How do you grip a surface that is greasy in one place and acidic in the next? This site on a terminase from Streptomycetaceae sets hydrophobic helix faces beside loops rich in aspartate and glutamate. A binder has to cover the former without stranding charged groups away from water.

The target sequence: MDFADEIAALGNSGRGIWDSVTADYDLSHFELRQLLEIARCADTLDALDADVRENGVMRDNKPNPATVEARQTRIVFARLCAALALPDLDEDEDAPPRYQRLGTRGPYRLVSEGK

The starting binder, a nanobody: QVQLQESGGGLVQPGGSLRLSCAASGFSIYYFTMYWVRQAPEKGLEWVSTIELLTDETYYKDSVKGRFTVSRDNAKNTLYLQMNSLKPEDAAQYYCAKVLYSGGFGSPGRLKNSYRGQGTQVTVSS

This is the structural model for those sequences.
């Protein structure tokens, strides 16, 4: 494993993601690199959310820059997870319908409407 | 260590209510999509409900929609399933499960460990 230094640098949330996913899945080297970026995003989001919690969502009648960056970091996090494309419970015939899942650029019409 | 621990099951009459809990440790449930799934005797796992990572958007199997509510408390790192108007067909062992993402396509043989705890039994009878 050539990610030892990067793993050691992860914060609590990033390390929790790393440990949890590698316990559940056998990942290729490329997939492990993607997971590392996901873990880093979680640590970044924690720091941004902490800034917003301490300083508020508005500064000088403008959005706190951390609020804006946190929103974009959540989008990136979700896209990285979708790109990693790890299997879930769809090995069972009763897995959630695919159109209710986050991630792809397909038509997600009516997902939030239930059916 | 990464752990999920379900609780709150029990015996209830038809039409009754139960609230299941799933306490997580070793990781933050905020960064995972969480499922409730259930298993009746001699049946496979049945998906019941989803709460999506980061957004808390929720989804339900049609047969439980309107009766069950999934939620989570990220500060307590705990997932909940409020079950109302319980029916005999809801009787099962209930598990919570975590996935990093719910929109991926499975690759057989790559999932190695359980995504769930030991479960909690829900029994519905008069």
């Amino acid at each position: 494993m050539d990610f030892a230094d990067e793993i050691a640098a992860l914060g609590n949330s990033g390390r929790g993601i790393w440990d949890s996913v590698t316990a559940d899945y056998d990942l290729s080297h490329f997939e492990l690199r993607q997971l590392l970026e996901i873990a880093r995003c979680a640590d970044t989001l924690d720091a941004l959310d902490a800034d917003v919690r301490e300083n508020g969502v508005m500064r000088d009648n403008k959005p706190n820059p951390a609020t804006v960056e946190a929103r974009q970091t959540r989008i990136v996090f979700a896209r990285l997870c979708a790109a990693l494309a790890l299997p879930d419970l769809d090995e069972d015939e009763d897995a959630p319908p695919r159109y209710q899942r986050l991630g792809t650029r397909g038509p997600y019409r009516l997902v939030s409407e239930g059916k | 260590q990464v752990q999920l621990q379900e609780s709150g099951g029990g015996l209830v009459q038809p039409g009754g209510s139960l609230r299941l809990s799933c306490a997580a440790s070793g990781f933050s449930i905020y960064y995972f999509t969480m499922y409730w799934v259930r298993q009746a005797p001699e049946k496979g796992l049945e998906w019941v409900s989803t709460i999506e990572l980061l957004t808390d958007e929720t989804y339900y199997k049609d047969s439980v929609k309107g009766r069950f509510t999934v939620s989570r408390d990220n500060a307590k790192n705990t997932l909940y399933l409020q079950m109302n108007s319980l029916k005999p067909e809801d009787a099962a062992q209930y598990y919570c499960a975590k996935v990093l993402y719910s929109g991926g396509f499975g690759s057989p043989g790559r999932l190695k460990n359980s995504y769930r705890g030991q479960g909690t039994q829900v029994t519905v009878s008069s």

All structures and binding effects here are computed, not measured, and may be mistaken. Numbering runs sequentially along each chain rather than by an antibody scheme.

The starting design is our first lead. Its first binding loop, CDR1, lays aromatic side chains on the target's helices, while its third, CDR3, reaches the target's D24, D26 and C81.

Does changing F to Y at position 32 and Y to H at position 115 cost us any predicted binding?

Prediction: Yes, a great deal. In the current lead, F32 of CDR1 rests on target I17, S20 and V21, and Y115 of CDR3 on target L89. The variant cannot be placed reliably. An added hydroxyl may suit that mostly nonpolar patch poorly, but either edit could be responsible.

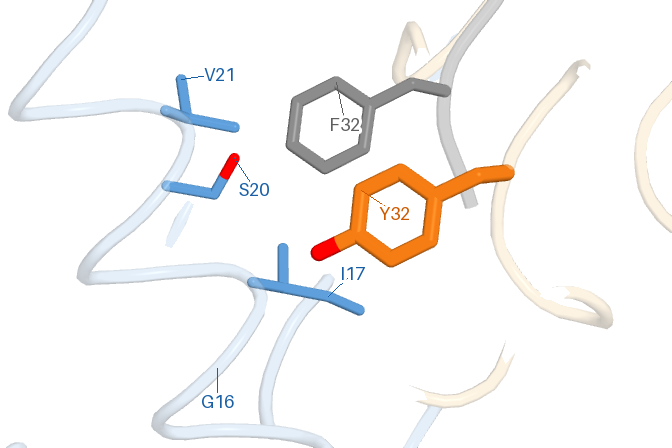
F to Y at position 32, with the old side chain gray, the new one orange, and target I17, S20 and V21 blue. Only one of the repeated predictions is pictured each time, with dashes for its possible hydrogen bonds; the text follows the consensus of the predictions, so the two can differ.

What do Y to R at position 31, L to F at position 54 and G to L at position 103 do to modelled affinity?

Prediction: They reduce it sharply. The binder's Y31 nestles among target I17, A42, L45 and F77, hydrogen bonding to D46 and the A42 backbone. Its L54, in CDR2, touches target R74 and F77, while its G103 has no stable partner. No dependable pose remains. Arginine plausibly fits the tyrosine's niche badly, though that edit is not isolated.

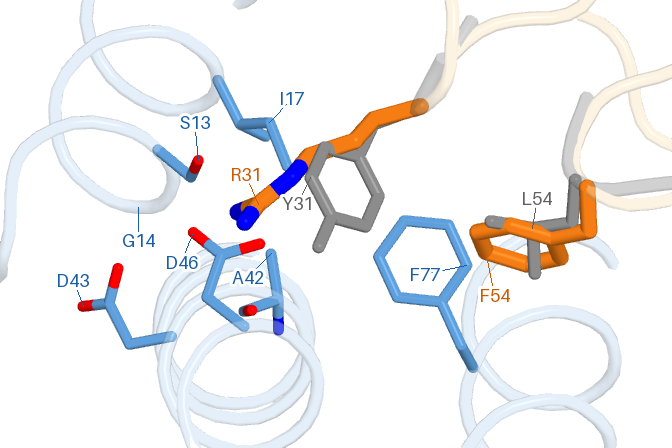
Y to R at position 31 and L to F at position 54, overlaid on the earlier pose beside target I17, D46 and F77.

In brief, what is the expected effect of F to G at position 105?

Prediction: Essentially none, so the current lead stays. This CDR3 ring only grazes target A85, P87 and R98. Glycine makes no lasting contact and the pose shifts, suggesting that the ring contributes little.

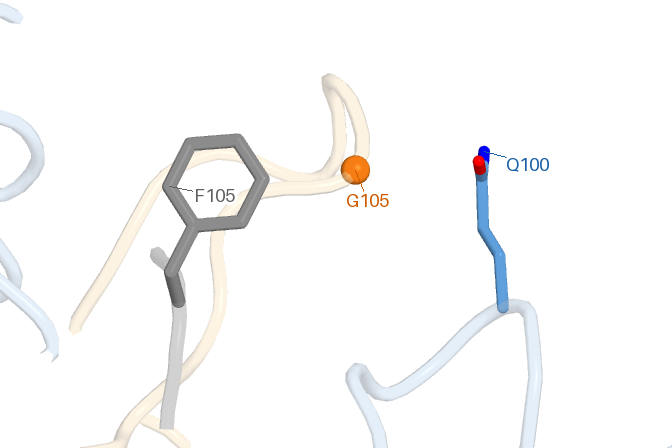
F to G at position 105 near target Q100, with the old binder overlaid on the new pose.

Is it true that Y to H at position 31, with G to A at positions 103 and 106, weakens predicted binding?

Prediction: Yes, greatly. Of the binder's two glycines, only G106 brushes the target, at P87, whereas its Y31 is extensively engaged. Histidine may be too small and polar to replace that tyrosine, but without a trustworthy pose the alanines remain suspects too.

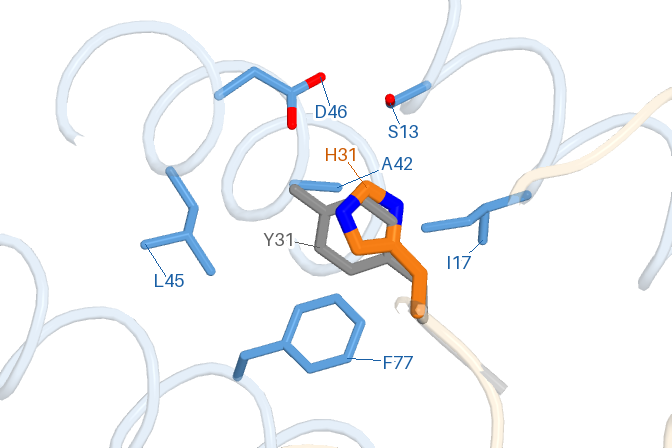
Y to H at position 31, overlaid on the earlier pose among target I17, A42, D46 and F77.

Is there a modelled binding cost to Y to W at positions 30 and 35, plus P to R at position 108?

Prediction: Yes, binding is expected to weaken. The binder's Y30 hydrogen bonds to target R74, while its Y35 and P108 have no consistent contacts. Extra bulk could be the trouble, but the variant has no reliable pose to inspect.

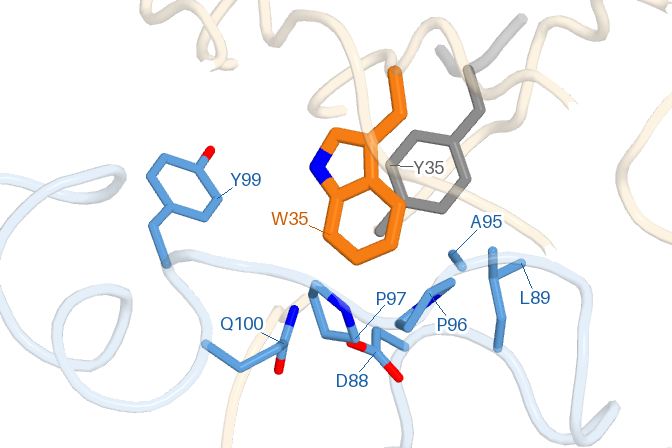
Y to W at position 35, near target D88, L89 and P96.

What does K to N at position 112 do to predicted affinity?

Prediction: It leaves it about the same, and the edit is not kept. This CDR3 lysine lies along target residues T22 to D26, making hydrogen bonds to their backbone and a salt bridge to D26. Asparagine loses all this as the binder moves. The contacts do not explain the tolerance.

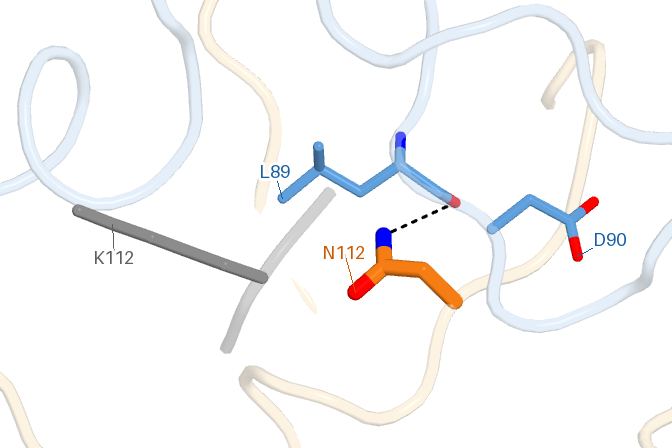
K to N at position 112 near target L89 and D90, with the old binder overlaid on the new pose.

What effect should we expect from Y to T at position 30?

Prediction: It is expected to diminish binding. The hydrogen bond to target R74 disappears and the pose changes. Threonine also carries a hydroxyl, but probably cannot reach as far.

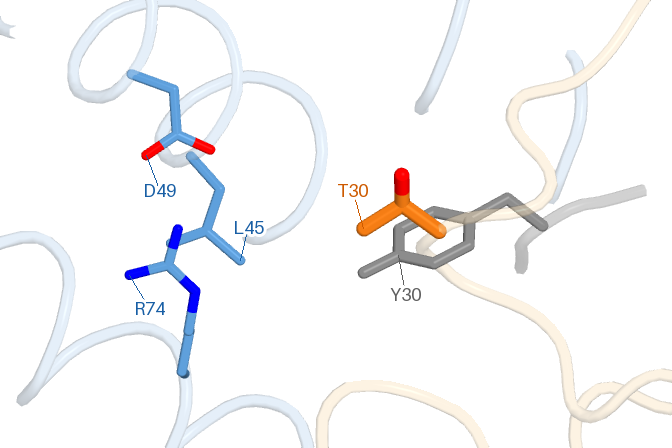
Y to T at position 30, with target L45, D49 and R74.

Would a colleague be right to expect poorer binding from Y to V at position 35, Y to T at position 101 and S to V at position 107?

Prediction: Yes, modelled binding is poorer. The binder's Y101 presses against target C81, A82 and L102, whereas threonine only skims that helix. Neither new valine makes substantial contact, and the shifted binder's L100 leaves target V21 and I38. Lost hydrophobic packing is a likely cause, though the edits cannot be separated.

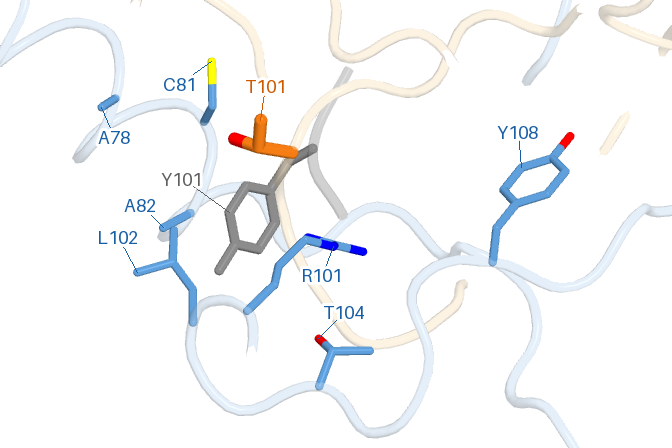
Y to T at position 101, with target C81, A82 and L102.

Do A to R at position 97 and G to Y at position 106 cost us any predicted binding?

Prediction: No, the variant gains, and becomes the current lead. In CDR3, A97 has no regular partner and G106 merely brushes target P87. With the pose shifted, the arginine hydrogen bonds to the target's D88 backbone, and the tyrosine lies against its L89, D90 and E91. Either edit may help by engaging this acidic loop.

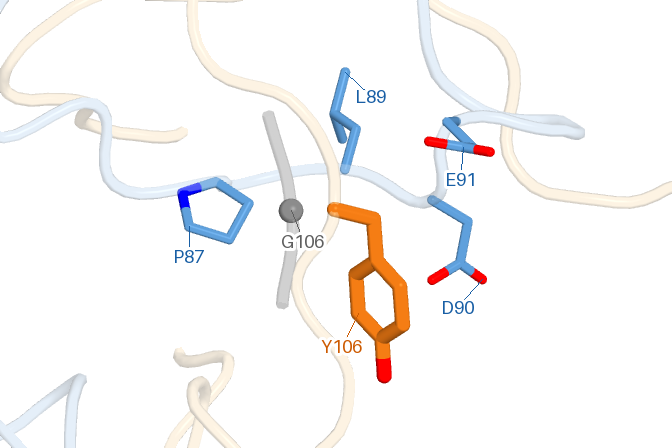
G to Y at position 106, with target P87, L89, D90 and E91.

What does F to R at position 105 do to computed affinity?

Prediction: It raises it, and the edit is carried forward. Like phenylalanine, arginine hardly touches target A85 and P87. Elsewhere, binder R97 gains a salt bridge to target E93, and binder L45 a backbone hydrogen bond to target D94, although binder K112 loses its salt bridge. Since glycine here was neutral in the starting design, the benefit may come from positive charge near an acidic loop rather than from removing the ring.

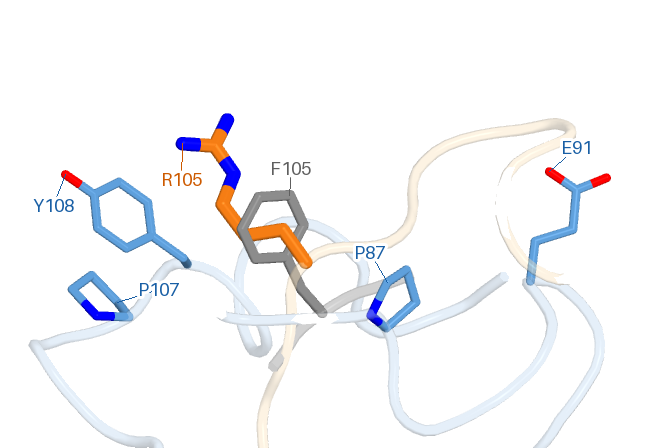
F to R at position 105, with target P87, E91 and Y108.

What is the expected effect of R to A at position 97, G to A at position 103 and R to G at position 105?

Prediction: Binding is expected to fall steeply. In the current lead, R97 touches target L89 and pairs with E93, and the binder's G103 backbone hydrogen bonds to target D88. All three edited positions disengage as the pose moves, and binder Y35 also lets go of D88. Lost charge, a crowded backbone or both could explain it.

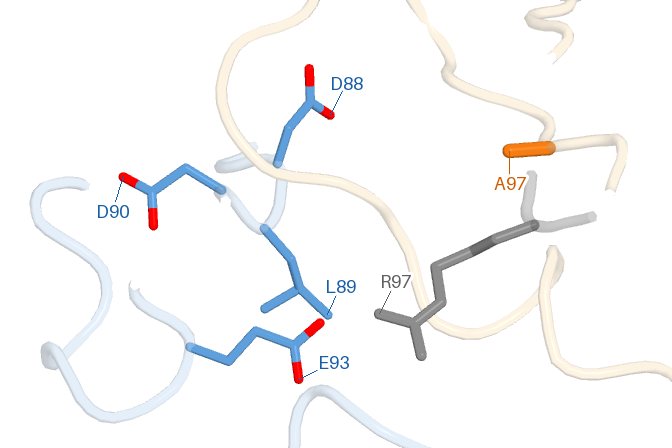
R to A at position 97, with target D88, L89 and E93.

Is it true that Y to F at positions 31 and 106, with L to F at position 53, lowers predicted binding?

Prediction: Yes, it does. Without hydroxyls, binder position 31 loses its hydrogen bonds to target A42 and D46, and position 106 its bond to target E91. In the shifted pose, binder F31 retains much of its packing and F53 still meets target F77. The missing polar bonds may therefore matter, though binder L54 and Y101 also lose packing.

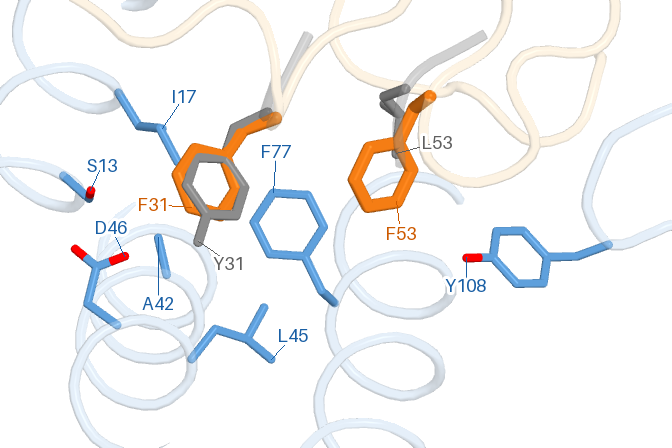
Y to F at position 31 and L to F at position 53, with target A42, D46 and F77.

Do we give up modelled binding with Y to H at position 35, Y to G at position 106 and P to A at position 108?

Prediction: No, it improves, and all three edits join the current lead. Histidine keeps the tyrosine's hydrogen bond to target D88 and its contact with P96. Glycine surrenders target D90 and E91, and alanine just grazes target P87. The binder resettles, bringing its W47 onto target A95 and its L100 onto target V21. A better overall fit may be responsible, and the ring at position 106 is evidently dispensable in this combination.

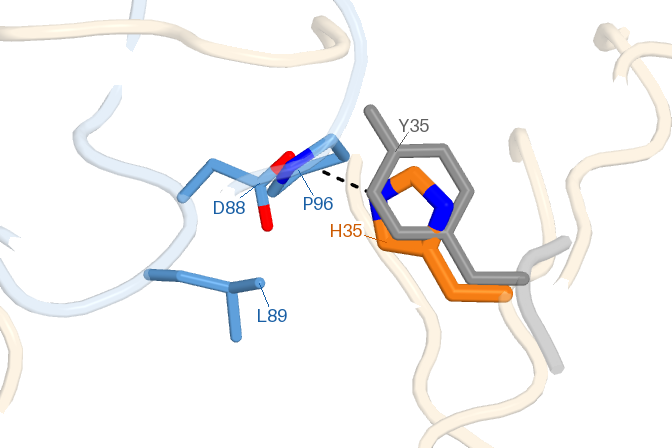
Y to H at position 35, with target D88, L89 and P96.

What does G to F at position 104 do to predicted affinity?

Prediction: It reduces it drastically. This CDR3 glycine bonds backbone to backbone with target D88, while phenylalanine holds no contact. The binder's W47 also loses its backbone bond to target D94. Glycine probably permits a close approach or a bend that a bulky residue cannot.

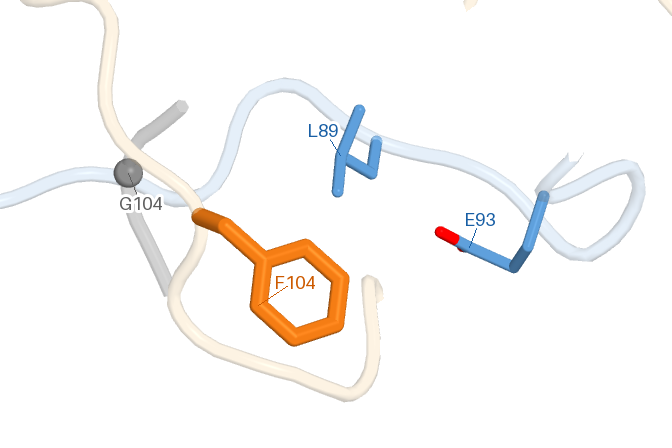
G to F at position 104 near target L89 and E93, with the old binder overlaid on the new pose.

What should we expect from F to H at position 27, Y to V at position 31 and E to D at position 57?

Prediction: Much weaker binding is expected. The binder's F27 covers target G16 and S20, its Y31 fills the niche between helices, and its E57 has no settled contact. No convincing pose emerges. Disrupted aromatic packing in CDR1 is a reasonable guess, without singling out one edit.

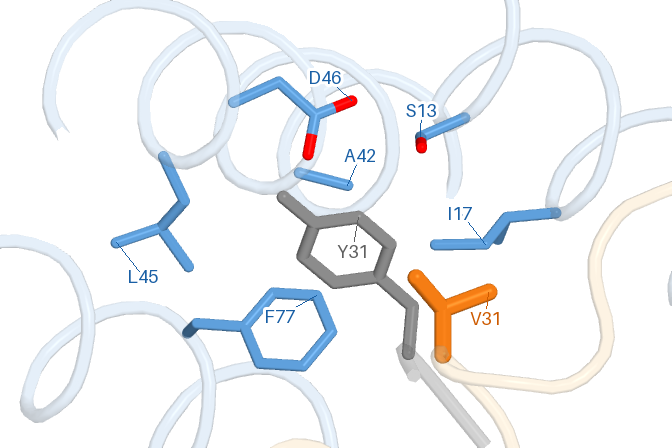
Y to V at position 31, with target I17, A42, D46 and F77.

The best design overall carries Y to H at position 35, A to R at position 97, F to R at position 105 and P to A at position 108. It is predicted to bind far better than the start, with a confidently modelled interface.

Its sequence: QVQLQESGGGLVQPGGSLRLSCAASGFSIYYFTMHWVRQAPEKGLEWVSTIELLTDETYYKDSVKGRFTVSRDNAKNTLYLQMNSLKPEDAAQYYCRKVLYSGGRGSAGRLKNSYRGQGTQVTVSS

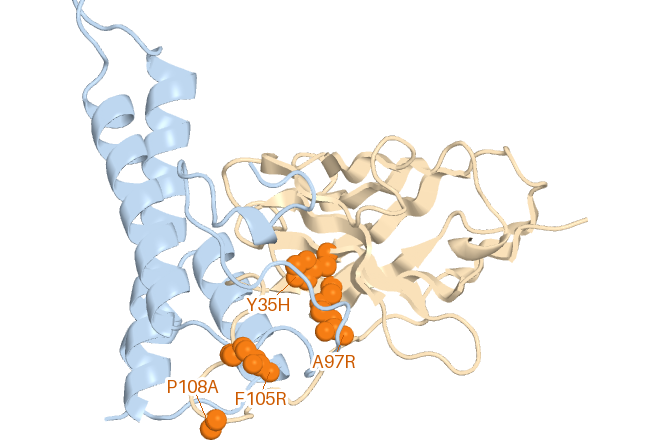
The final complex, with the target pale blue, the binder pale orange and side chains that differ from the start as orange spheres.

So what does this target want? On its helices, the predictions favor large hydrophobic side chains, some with polar tips. Binder Y31 combines packing with hydrogen bonds, Y30 reaches target R74, and binder F27, F32, L54, L100 and Y101 cover neighboring surface. Every variant replacing Y31 fares worse, although each carries other edits too.

Along the acidic loop, the predictions favor positive charge and close backbone contact. That means arginines at binder positions 97 and 105, a hydrogen-bonding residue such as histidine at 35, and glycines at 103 and 104 against target D88. The binder's K98 and residues 110 to 113 hold the target's other acidic patch, around D24 and D26, though position 112 tolerates asparagine in the starting design. The edits to avoid, by these predictions, are those that shrink the helix-facing aromatics, strip away the arginines or add bulk where the binder's backbone meets the target's D88.